Designing a binder against the strand face of a TonB C-terminal domain

The surface treated on this page poses a mixed chemical problem. Long, positively charged lysines stand beside exposed aromatic and greasy side chains on neighboring strands, so a binder has to answer charge and cover hydrophobic surface within a small area. The target was a TonB C-terminal domain-containing protein from Flavobacterium, and the binder was a 63-residue minibinder whose first two helices faced it. The structures and outcomes below were all computed; none has been measured in the lab.

Target sequence: MKRVLMLLMLVTYPAISQTMAQTDLSITKPDDERLYHTPEVDVKPELKNGMYTLSMFISKNFKMPDVQNKKVKLFVGFVVEPSGSITDIKFIYMTAKTIDESKPALSEEQKQYETDQLDTMKAESVRVLSQFTEVWKPAMKDGKAVRCQYNYPINFTLE
Starting binder sequence: NEHLKQYLGFMEEMMEDMLEEIAELKKSGDDEEKLRRLERAYESMKEMYKDVKEEYEREEAQQ

This is the structural model for those sequences.
Amino acid sequence: MKRVLMLLMLVTYPAISQTMAQTDLSITKPDDERLYHTPEVDVKPELKNGMYTLSMFISKNFKMPDVQNKKVKLFVGFVVEPSGSITDIKFIYMTAKTIDESKPALSEEQKQYETDQLDTMKAESVRVLSQFTEVWKPAMKDGKAVRCQYNYPINFTLE
Amino acid sequence: NEHLKQYLGFMEEMMEDMLEEIAELKKSGDDEEKLRRLERAYESMKEMYKDVKEEYEREEAQQ
């Protein structure tokens, strides 16, 4: 049985953190604790050694669930700190779709097991990222390094 | 440039999945909080897609 891990390496920014931050948090927080989003910054956060190092780390260290015949899409988020470390790692969103629909239907017990196994990927995505220690170039605003939300979508093919 | 194209394709698939789930939640009407969270996640993905697409188009124009 083969499992295929496919990771996408790009630096981008999600609107979801902007929506949460639009109301009160940006107004009341001290400058050193304020969380920025990419539309608010002058320079976006970047991984110093290239985004492929993140994708390779995830592919090497991610503990795959006991699930076959699924394509899984994960969306995780974290804060890139002025120091270049990451914090506040959170699961955001996941979908799973059957690859080959011609295979026999799973029993209800098998479906529940599959659901439980897929759910482990939520915590595992946080755990794997918590082990990643390579340094980021932080976001910059008005010449200062700032805390910036970074979201990262991950693609898994579980054959 | 090839991985940008692959990344755009993956993001398109993820956005399609999100829109399907949003439509299902709107029809059921049972979980407004989940719907709101998913709509925010979709907007996040859409903004990322726009950024990646612009980068891809810039690189294509240079080649």

In the starting model, helix 1 of the binder lay over the target's strands. Its Met14 rested against target Lys73, Leu74, Phe75 and Tyr93, while its acids Glu13, Asp17 and Glu20 paired with target Lys71, Lys73 and Lys97. Helix 2 added Met45 and Met48 near target Phe75 and Pro153, and Asp51 beside target Lys44. Each step below was compared with the baseline, meaning the best design up to that point.

The first step was p.Leu4Met, near the start of helix 1, where the leucine had no steady contact with the target. p.Leu4Met, applied to this binder, was predicted to yield a binder equivalent to the baseline, which stayed as it was. The new methionine reached target Tyr13, but that contact at the edge of the interface seemed to add little.

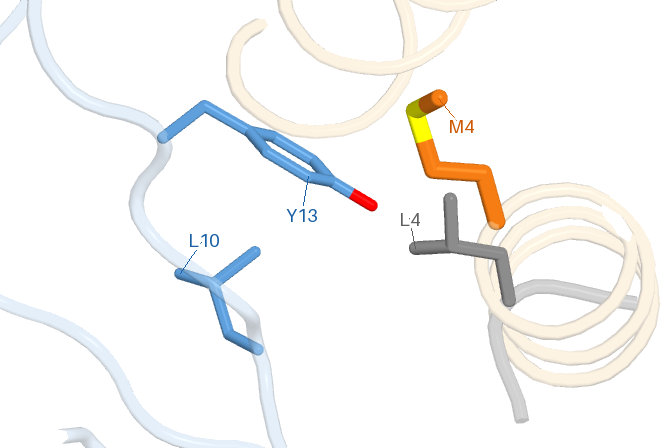
Close-up of p.Leu4Met, with the old side chain in gray, the new one in orange and target residues Leu10 and Tyr13 in blue. The close-ups each come from a single predicted structure, whose polar contacts are dashed; the description keeps to bonds found in a majority of the models.

The next step joined two mutations, p.Glu21Asp on helix 1 and p.Leu38Ala on helix 2. Glu21 had hydrogen-bonded to target Tyr93, and Leu38 had rested on the same tyrosine. For this binder, the pair was predicted to help binding by a large margin, and it became the baseline. The pose shifted: Asp21 formed a salt bridge with target Lys97, Ala38 lost steady contact, and binder Tyr7 gained a hydrogen bond to the backbone of target Asn151. Tyr7 and Phe10 both now met target Phe75. The smaller alanine may have let the helices settle differently, but the two mutations were never separated, so neither can take the credit.

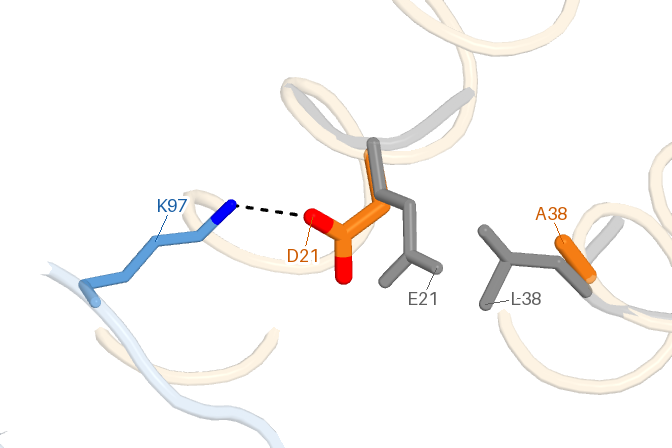
Close-up of p.Glu21Asp and p.Leu38Ala, with the old binder laid onto the new pose and target residue Lys97 drawn.

p.Phe10Tyr came next, in the middle of the helix 1 face. Phe10 had been in contact with target Lys73, Phe75, Pro153, Ile154 and Asn155. I'd call p.Phe10Tyr a heavy loser for binding the target, as far as the model can tell, and the baseline was kept. The complex could no longer be placed with confidence, so there were no new contacts to read. The added hydroxyl was probably unwelcome in a largely greasy setting.

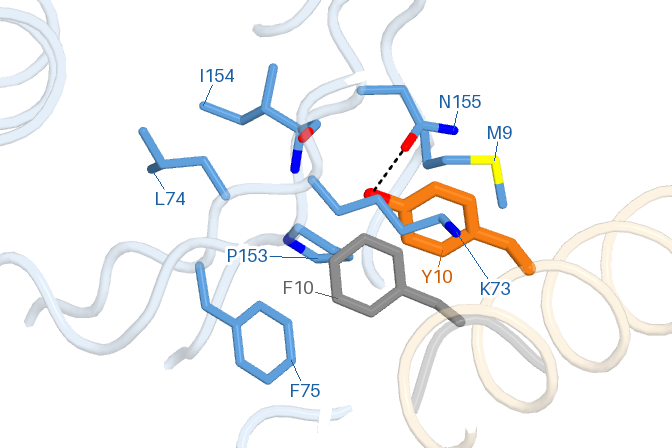
Close-up of p.Phe10Tyr with target residues Met9, Lys73, Leu74, Phe75, Pro153, Ile154 and Asn155.

The following step was p.Glu13Gln, also on helix 1. In the baseline, Glu13 lay against target Lys73. Entry — p.Glu13Gln, binder against the target: a large predicted regression from the baseline, which was retained. The model gave no dependable placement for the variant. Glutamine is close to glutamate in size but has no charge, so the likely loss was the negative charge among the target's lysines.

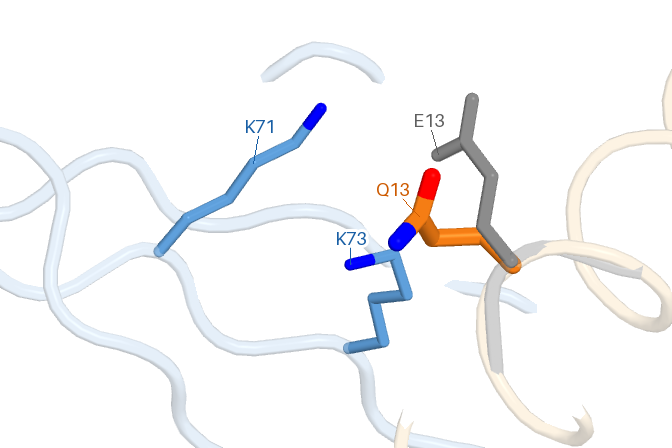
Close-up of p.Glu13Gln, with the variant laid onto the earlier design's pose and target residues Lys71 and Lys73 drawn.

Position 4 was then revisited with p.Leu4Ser, swapping an idle greasy side chain for a small polar one. For the p.Leu4Ser variant, the predicted binding affinity held steady, and the baseline did not change. Serine made no steady contact either, which suggests that this position lay outside the working interface.

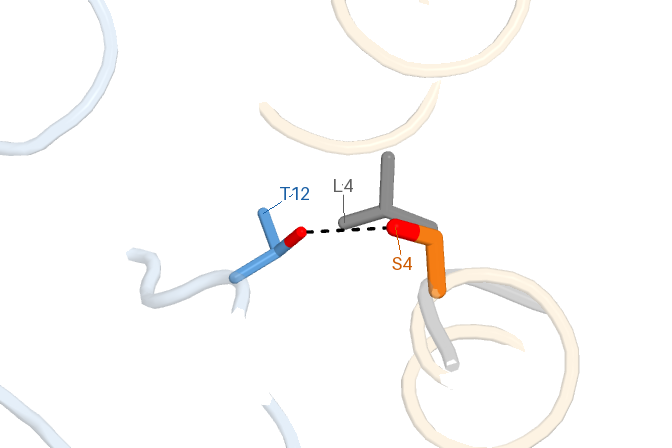
Close-up of p.Leu4Ser, with the old binder laid onto the new pose and target residue Thr12 drawn.

p.Leu4Ile tested a branched greasy side chain at the same place, again starting from a leucine without a steady partner. p.Leu4Ile, applied to this binder, was expected to yield a binder equivalent to the baseline, so nothing was carried forward. Isoleucine found no steady contact, in keeping with the other changes at this position.

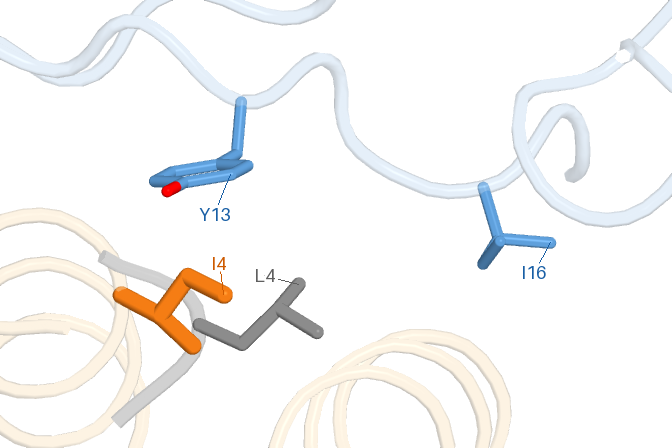
Close-up of p.Leu4Ile with target residues Tyr13 and Ile16.

p.Phe10Met returned to the phenylalanine that touched target Lys73, Phe75, Pro153, Ile154 and Asn155. For this binder, p.Phe10Met was predicted to hinder binding severely, and the baseline stood. Once more the model could not settle on a pose. Methionine is greasy but has no ring, so grease alone was apparently not enough here; together with the tyrosine result, this pointed to a plain aromatic ring.

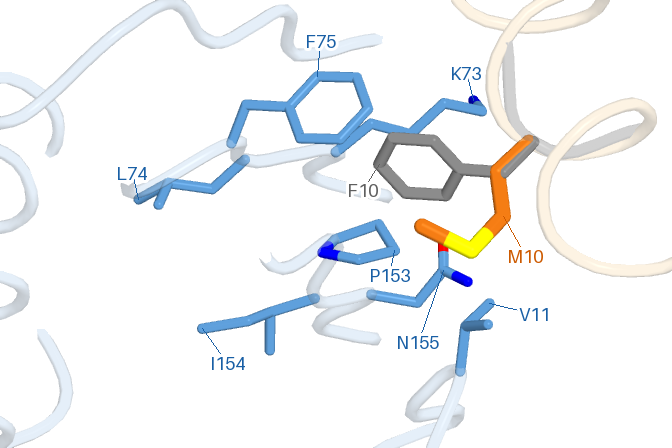
Close-up of p.Phe10Met, with the variant laid onto the earlier design's pose and target residues Val11, Lys73, Leu74, Phe75, Pro153, Ile154 and Asn155 drawn.

p.Tyr7Phe removed a single hydroxyl from helix 1. Tyr7 had touched target Phe75 and Pro153 and hydrogen-bonded to the backbone of target Asn151. I'd call p.Tyr7Phe a marked loser for binding the target, on the model's prediction, and the baseline was kept. Phe7 still covered Phe75 and Pro153, but the hydrogen bond was gone, and the binder's Phe10 lost its contact with target Ile154. The missing hydroxyl was the likeliest cause.

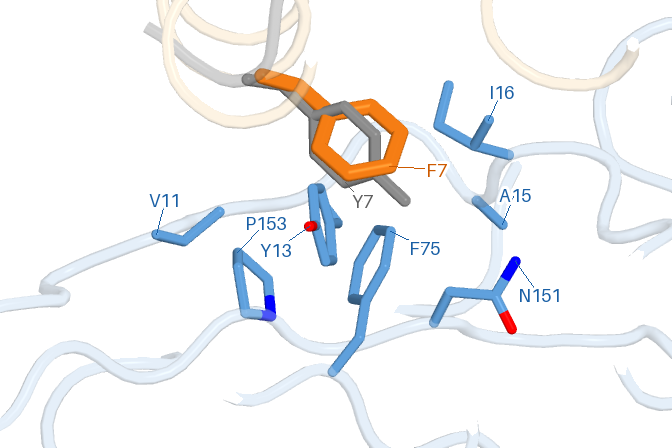
Close-up of p.Tyr7Phe with target residues Val11, Tyr13, Ala15, Ile16, Phe75, Asn151 and Pro153.

p.Tyr7Arg replaced the same tyrosine, with the same three partners, by a long, positively charged side chain. Entry — p.Tyr7Arg, binder against the target: a steep regression from the baseline, by prediction, so the tyrosine remained. No reliable pose emerged. Arginine can form hydrogen bonds but has no aromatic ring, and its positive charge was a doubtful fit for a site rich in lysine.

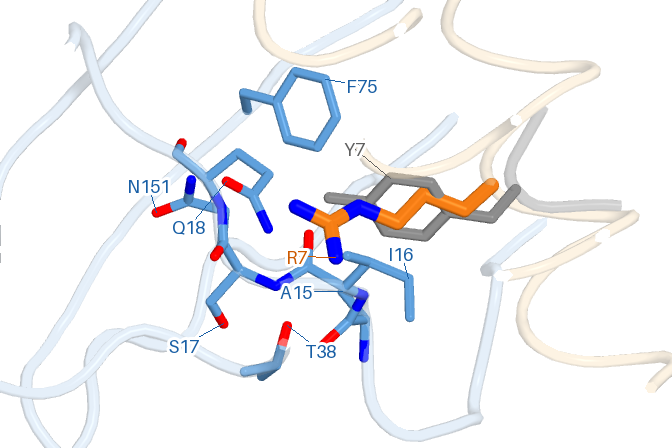
Close-up of p.Tyr7Arg, with the variant laid onto the earlier design's pose and target residues Ala15, Ile16, Ser17, Gln18, Thr38, Phe75 and Asn151 drawn.

p.Asp17Lys reversed a charge at the center of helix 1. Asp17 had formed a salt bridge with target Lys73, hydrogen-bonded to target Thr95 and lain against Thr95 and Lys97; its own backbone also hydrogen-bonded to Lys97. For the p.Asp17Lys variant, the predicted binding affinity declined sharply, and the baseline was unchanged. The model lost its confident placement, as might be expected when a lysine faces other lysines.

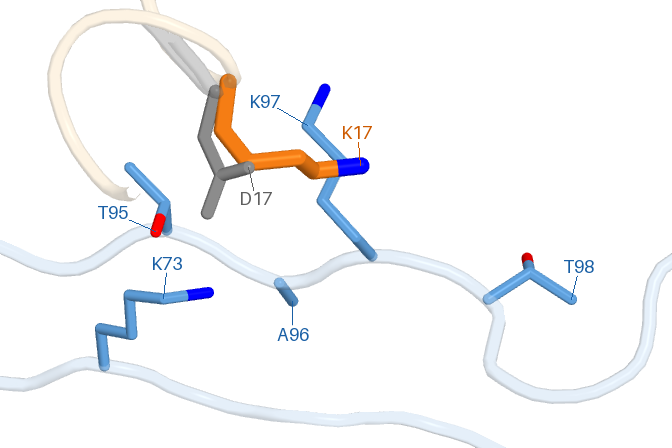
Close-up of p.Asp17Lys, with the variant laid onto the earlier design's pose and target residues Lys73, Thr95, Ala96, Lys97 and Thr98 drawn.

p.Asp21Met then took away the aspartate that formed a salt bridge with target Lys97. p.Asp21Met, applied to this binder, was predicted to yield a much looser binder of the target, and the baseline kept its aspartate. Met21 made only slight contact with target Tyr93. Binder Glu13 picked up a salt bridge with target Lys73, but this evidently did not make up for the lost acid near Lys97.

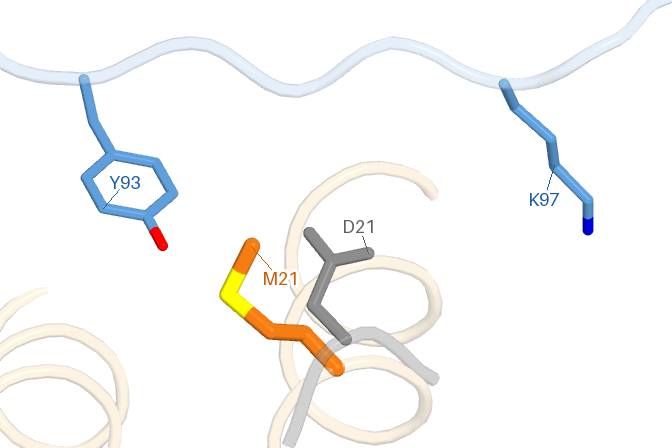
Close-up of p.Asp21Met with target residues Tyr93 and Lys97.

p.Met14Phe changed the residue at the heart of helix 1, where methionine had touched target Lys73, Leu74, Phe75 and Tyr93. For this binder, p.Met14Phe was predicted to help binding greatly, and it became the new baseline. The pose shifted again. Phe14 covered Lys73, Leu74, Phe75, Thr95 and Pro153, Asp21 now hydrogen-bonded to Tyr93, and Ala38 rested on that tyrosine. Tyr7 lost its contacts with Phe75 and the Asn151 backbone, and Phe10 also left Phe75. A flat aromatic ring probably suited this greasy patch better than a flexible chain.

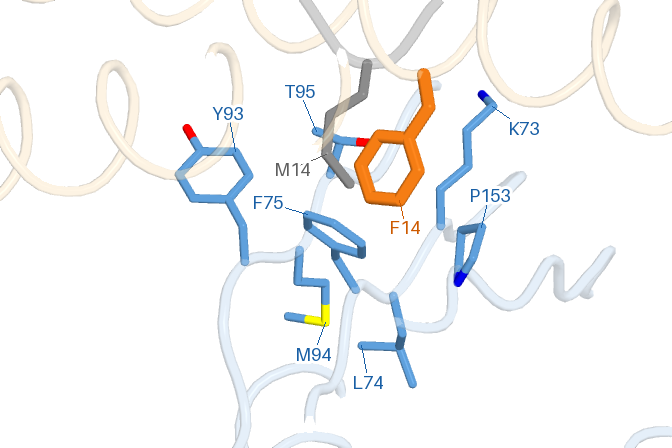
Close-up of p.Met14Phe with target residues Lys73, Leu74, Phe75, Tyr93, Met94, Thr95 and Pro153.

p.Phe14His kept a ring at that position but made it smaller and more polar, in place of the phenylalanine just described. I'd call p.Phe14His a decided loser for binding the target, as modelled, and Phe14 stayed in the baseline. No trustworthy pose was found. Being aromatic was apparently not sufficient; the ring also seemed to need to be greasy.

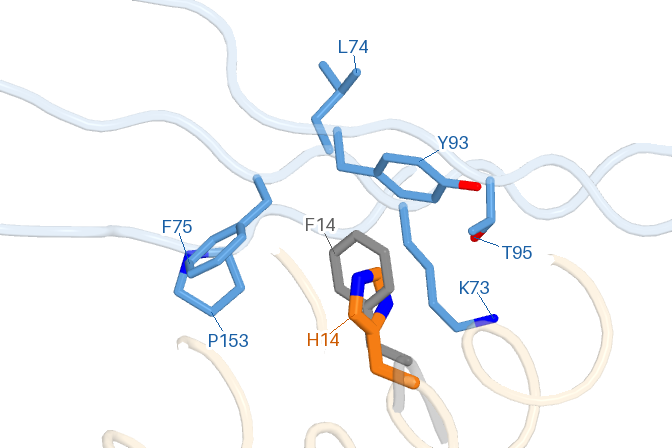
Close-up of p.Phe14His, with the variant laid onto the earlier design's pose and target residues Lys73, Leu74, Phe75, Tyr93, Thr95 and Pro153 drawn.

p.Met48Ser moved to helix 2, where Met48 had covered target Phe75, Asn151 and Pro153. Entry — p.Met48Ser, binder against the target: a predicted improvement on the baseline, plain in size, and it was carried forward. Ser48 itself kept only light contact with Phe75 and Asn151. Around it, Tyr7 gained a hydrogen bond to the backbone of target Pro153, Met11 reached the same proline, and Phe14 touched Tyr93. The smaller side chain may have made room for these neighbors, though the contacts do not prove it.

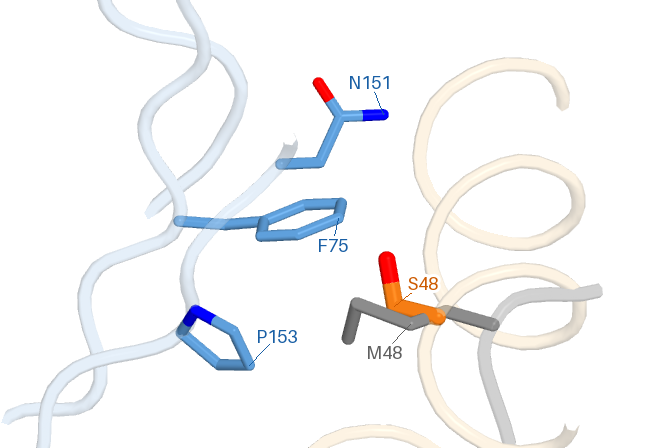
Close-up of p.Met48Ser with target residues Phe75, Asn151 and Pro153.

The next step paired p.Phe14Gln on helix 1 with p.Ser44Met on helix 2. Phe14 had touched target Lys73, Leu74, Phe75, Tyr93, Thr95 and Pro153, and Ser44 had touched Phe75. For the p.Phe14Gln and p.Ser44Met variant, the predicted binding affinity fell heavily, and the baseline held. The complex had no confident placement. Losing the greasy ring at position 14 fits the histidine result, but the share owed to Met44 is unknown.

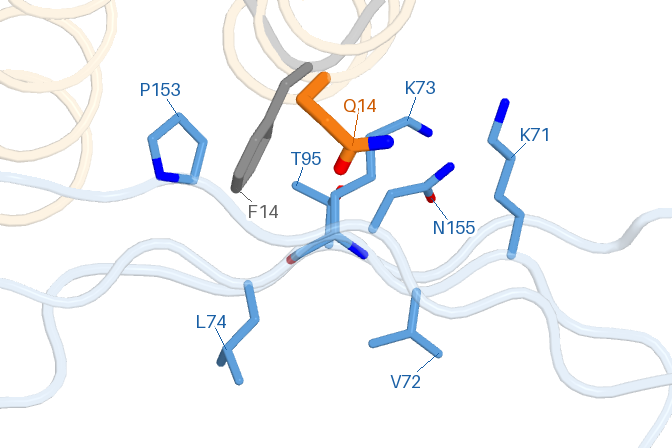
Close-up of p.Phe14Gln, with the variant laid onto the earlier design's pose and target residues Lys71, Val72, Lys73, Leu74, Thr95, Pro153 and Asn155 drawn.

p.Glu47Gln neutralized an acid on helix 2 that lay against target Pro39. p.Glu47Gln, applied to this binder, was predicted to yield a binder equivalent to the baseline, which was left alone. Gln47 kept the contact with Pro39. Proline carries no charge, so the acid probably had little to offer there.

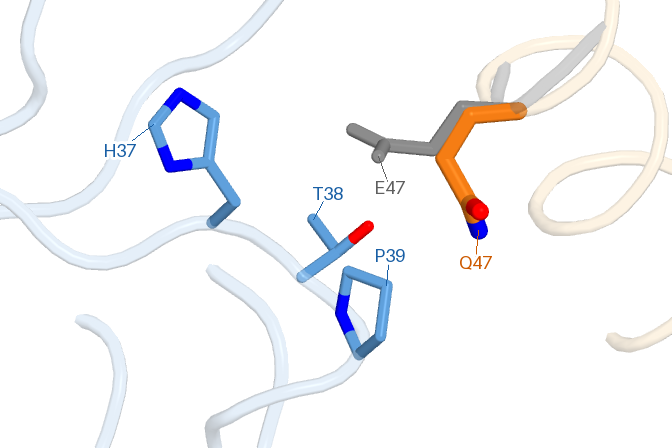
Close-up of p.Glu47Gln with target residues His37, Thr38 and Pro39.

The best design overall was therefore the one reached with p.Met48Ser, which also carried p.Glu21Asp, p.Leu38Ala and p.Met14Phe. It was predicted to bind far better than the starting binder.

Final binder sequence: NEHLKQYLGFMEEFMEDMLEDIAELKKSGDDEEKLRRAERAYESMKESYKDVKEEYEREEAQQ

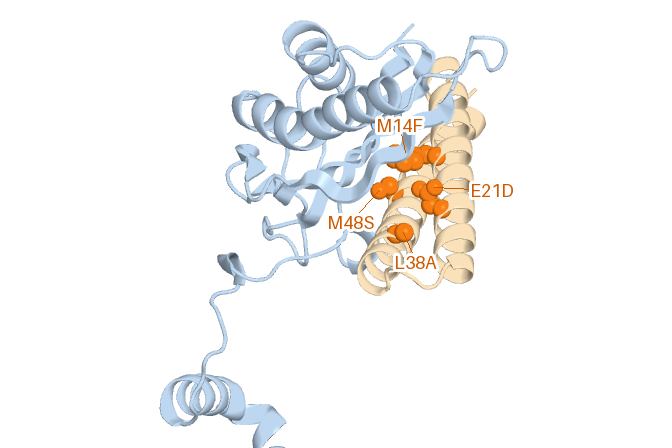
The whole final complex, with the target in pale blue, the binder in pale orange and the side chains that differ from the start as orange spheres.

What this target wanted from a binder, according to the predictions, was a greasy aromatic core on helix 1 ringed by acids. Position 14 favored phenylalanine over methionine, and histidine did badly there. Position 10 favored phenylalanine over both tyrosine and methionine. Position 7 favored tyrosine, whose ring and hydroxyl both appeared useful beside target Pro153. Around that core, the predictions favored a negative charge at 13 and 17, facing target Lys71, Lys73 and Lys97, and an acid rather than a greasy side chain at 21. Whether aspartate at 21 beats glutamate remains open, because that change came together with p.Leu38Ala. Glu20, Asp51 and Glu54 also paired with target lysines in the final model, but were never varied.

On helix 2, a small serine at 48 was favored over methionine, so more greasy bulk was not always better. Positions 4 and 47 tolerated the changes tried and look like poor places to seek gains. The things to avoid were positive charge at 7 or 17, loss of the acid at 13, 17 or 21, and polar replacements for the phenylalanines at 10 and 14.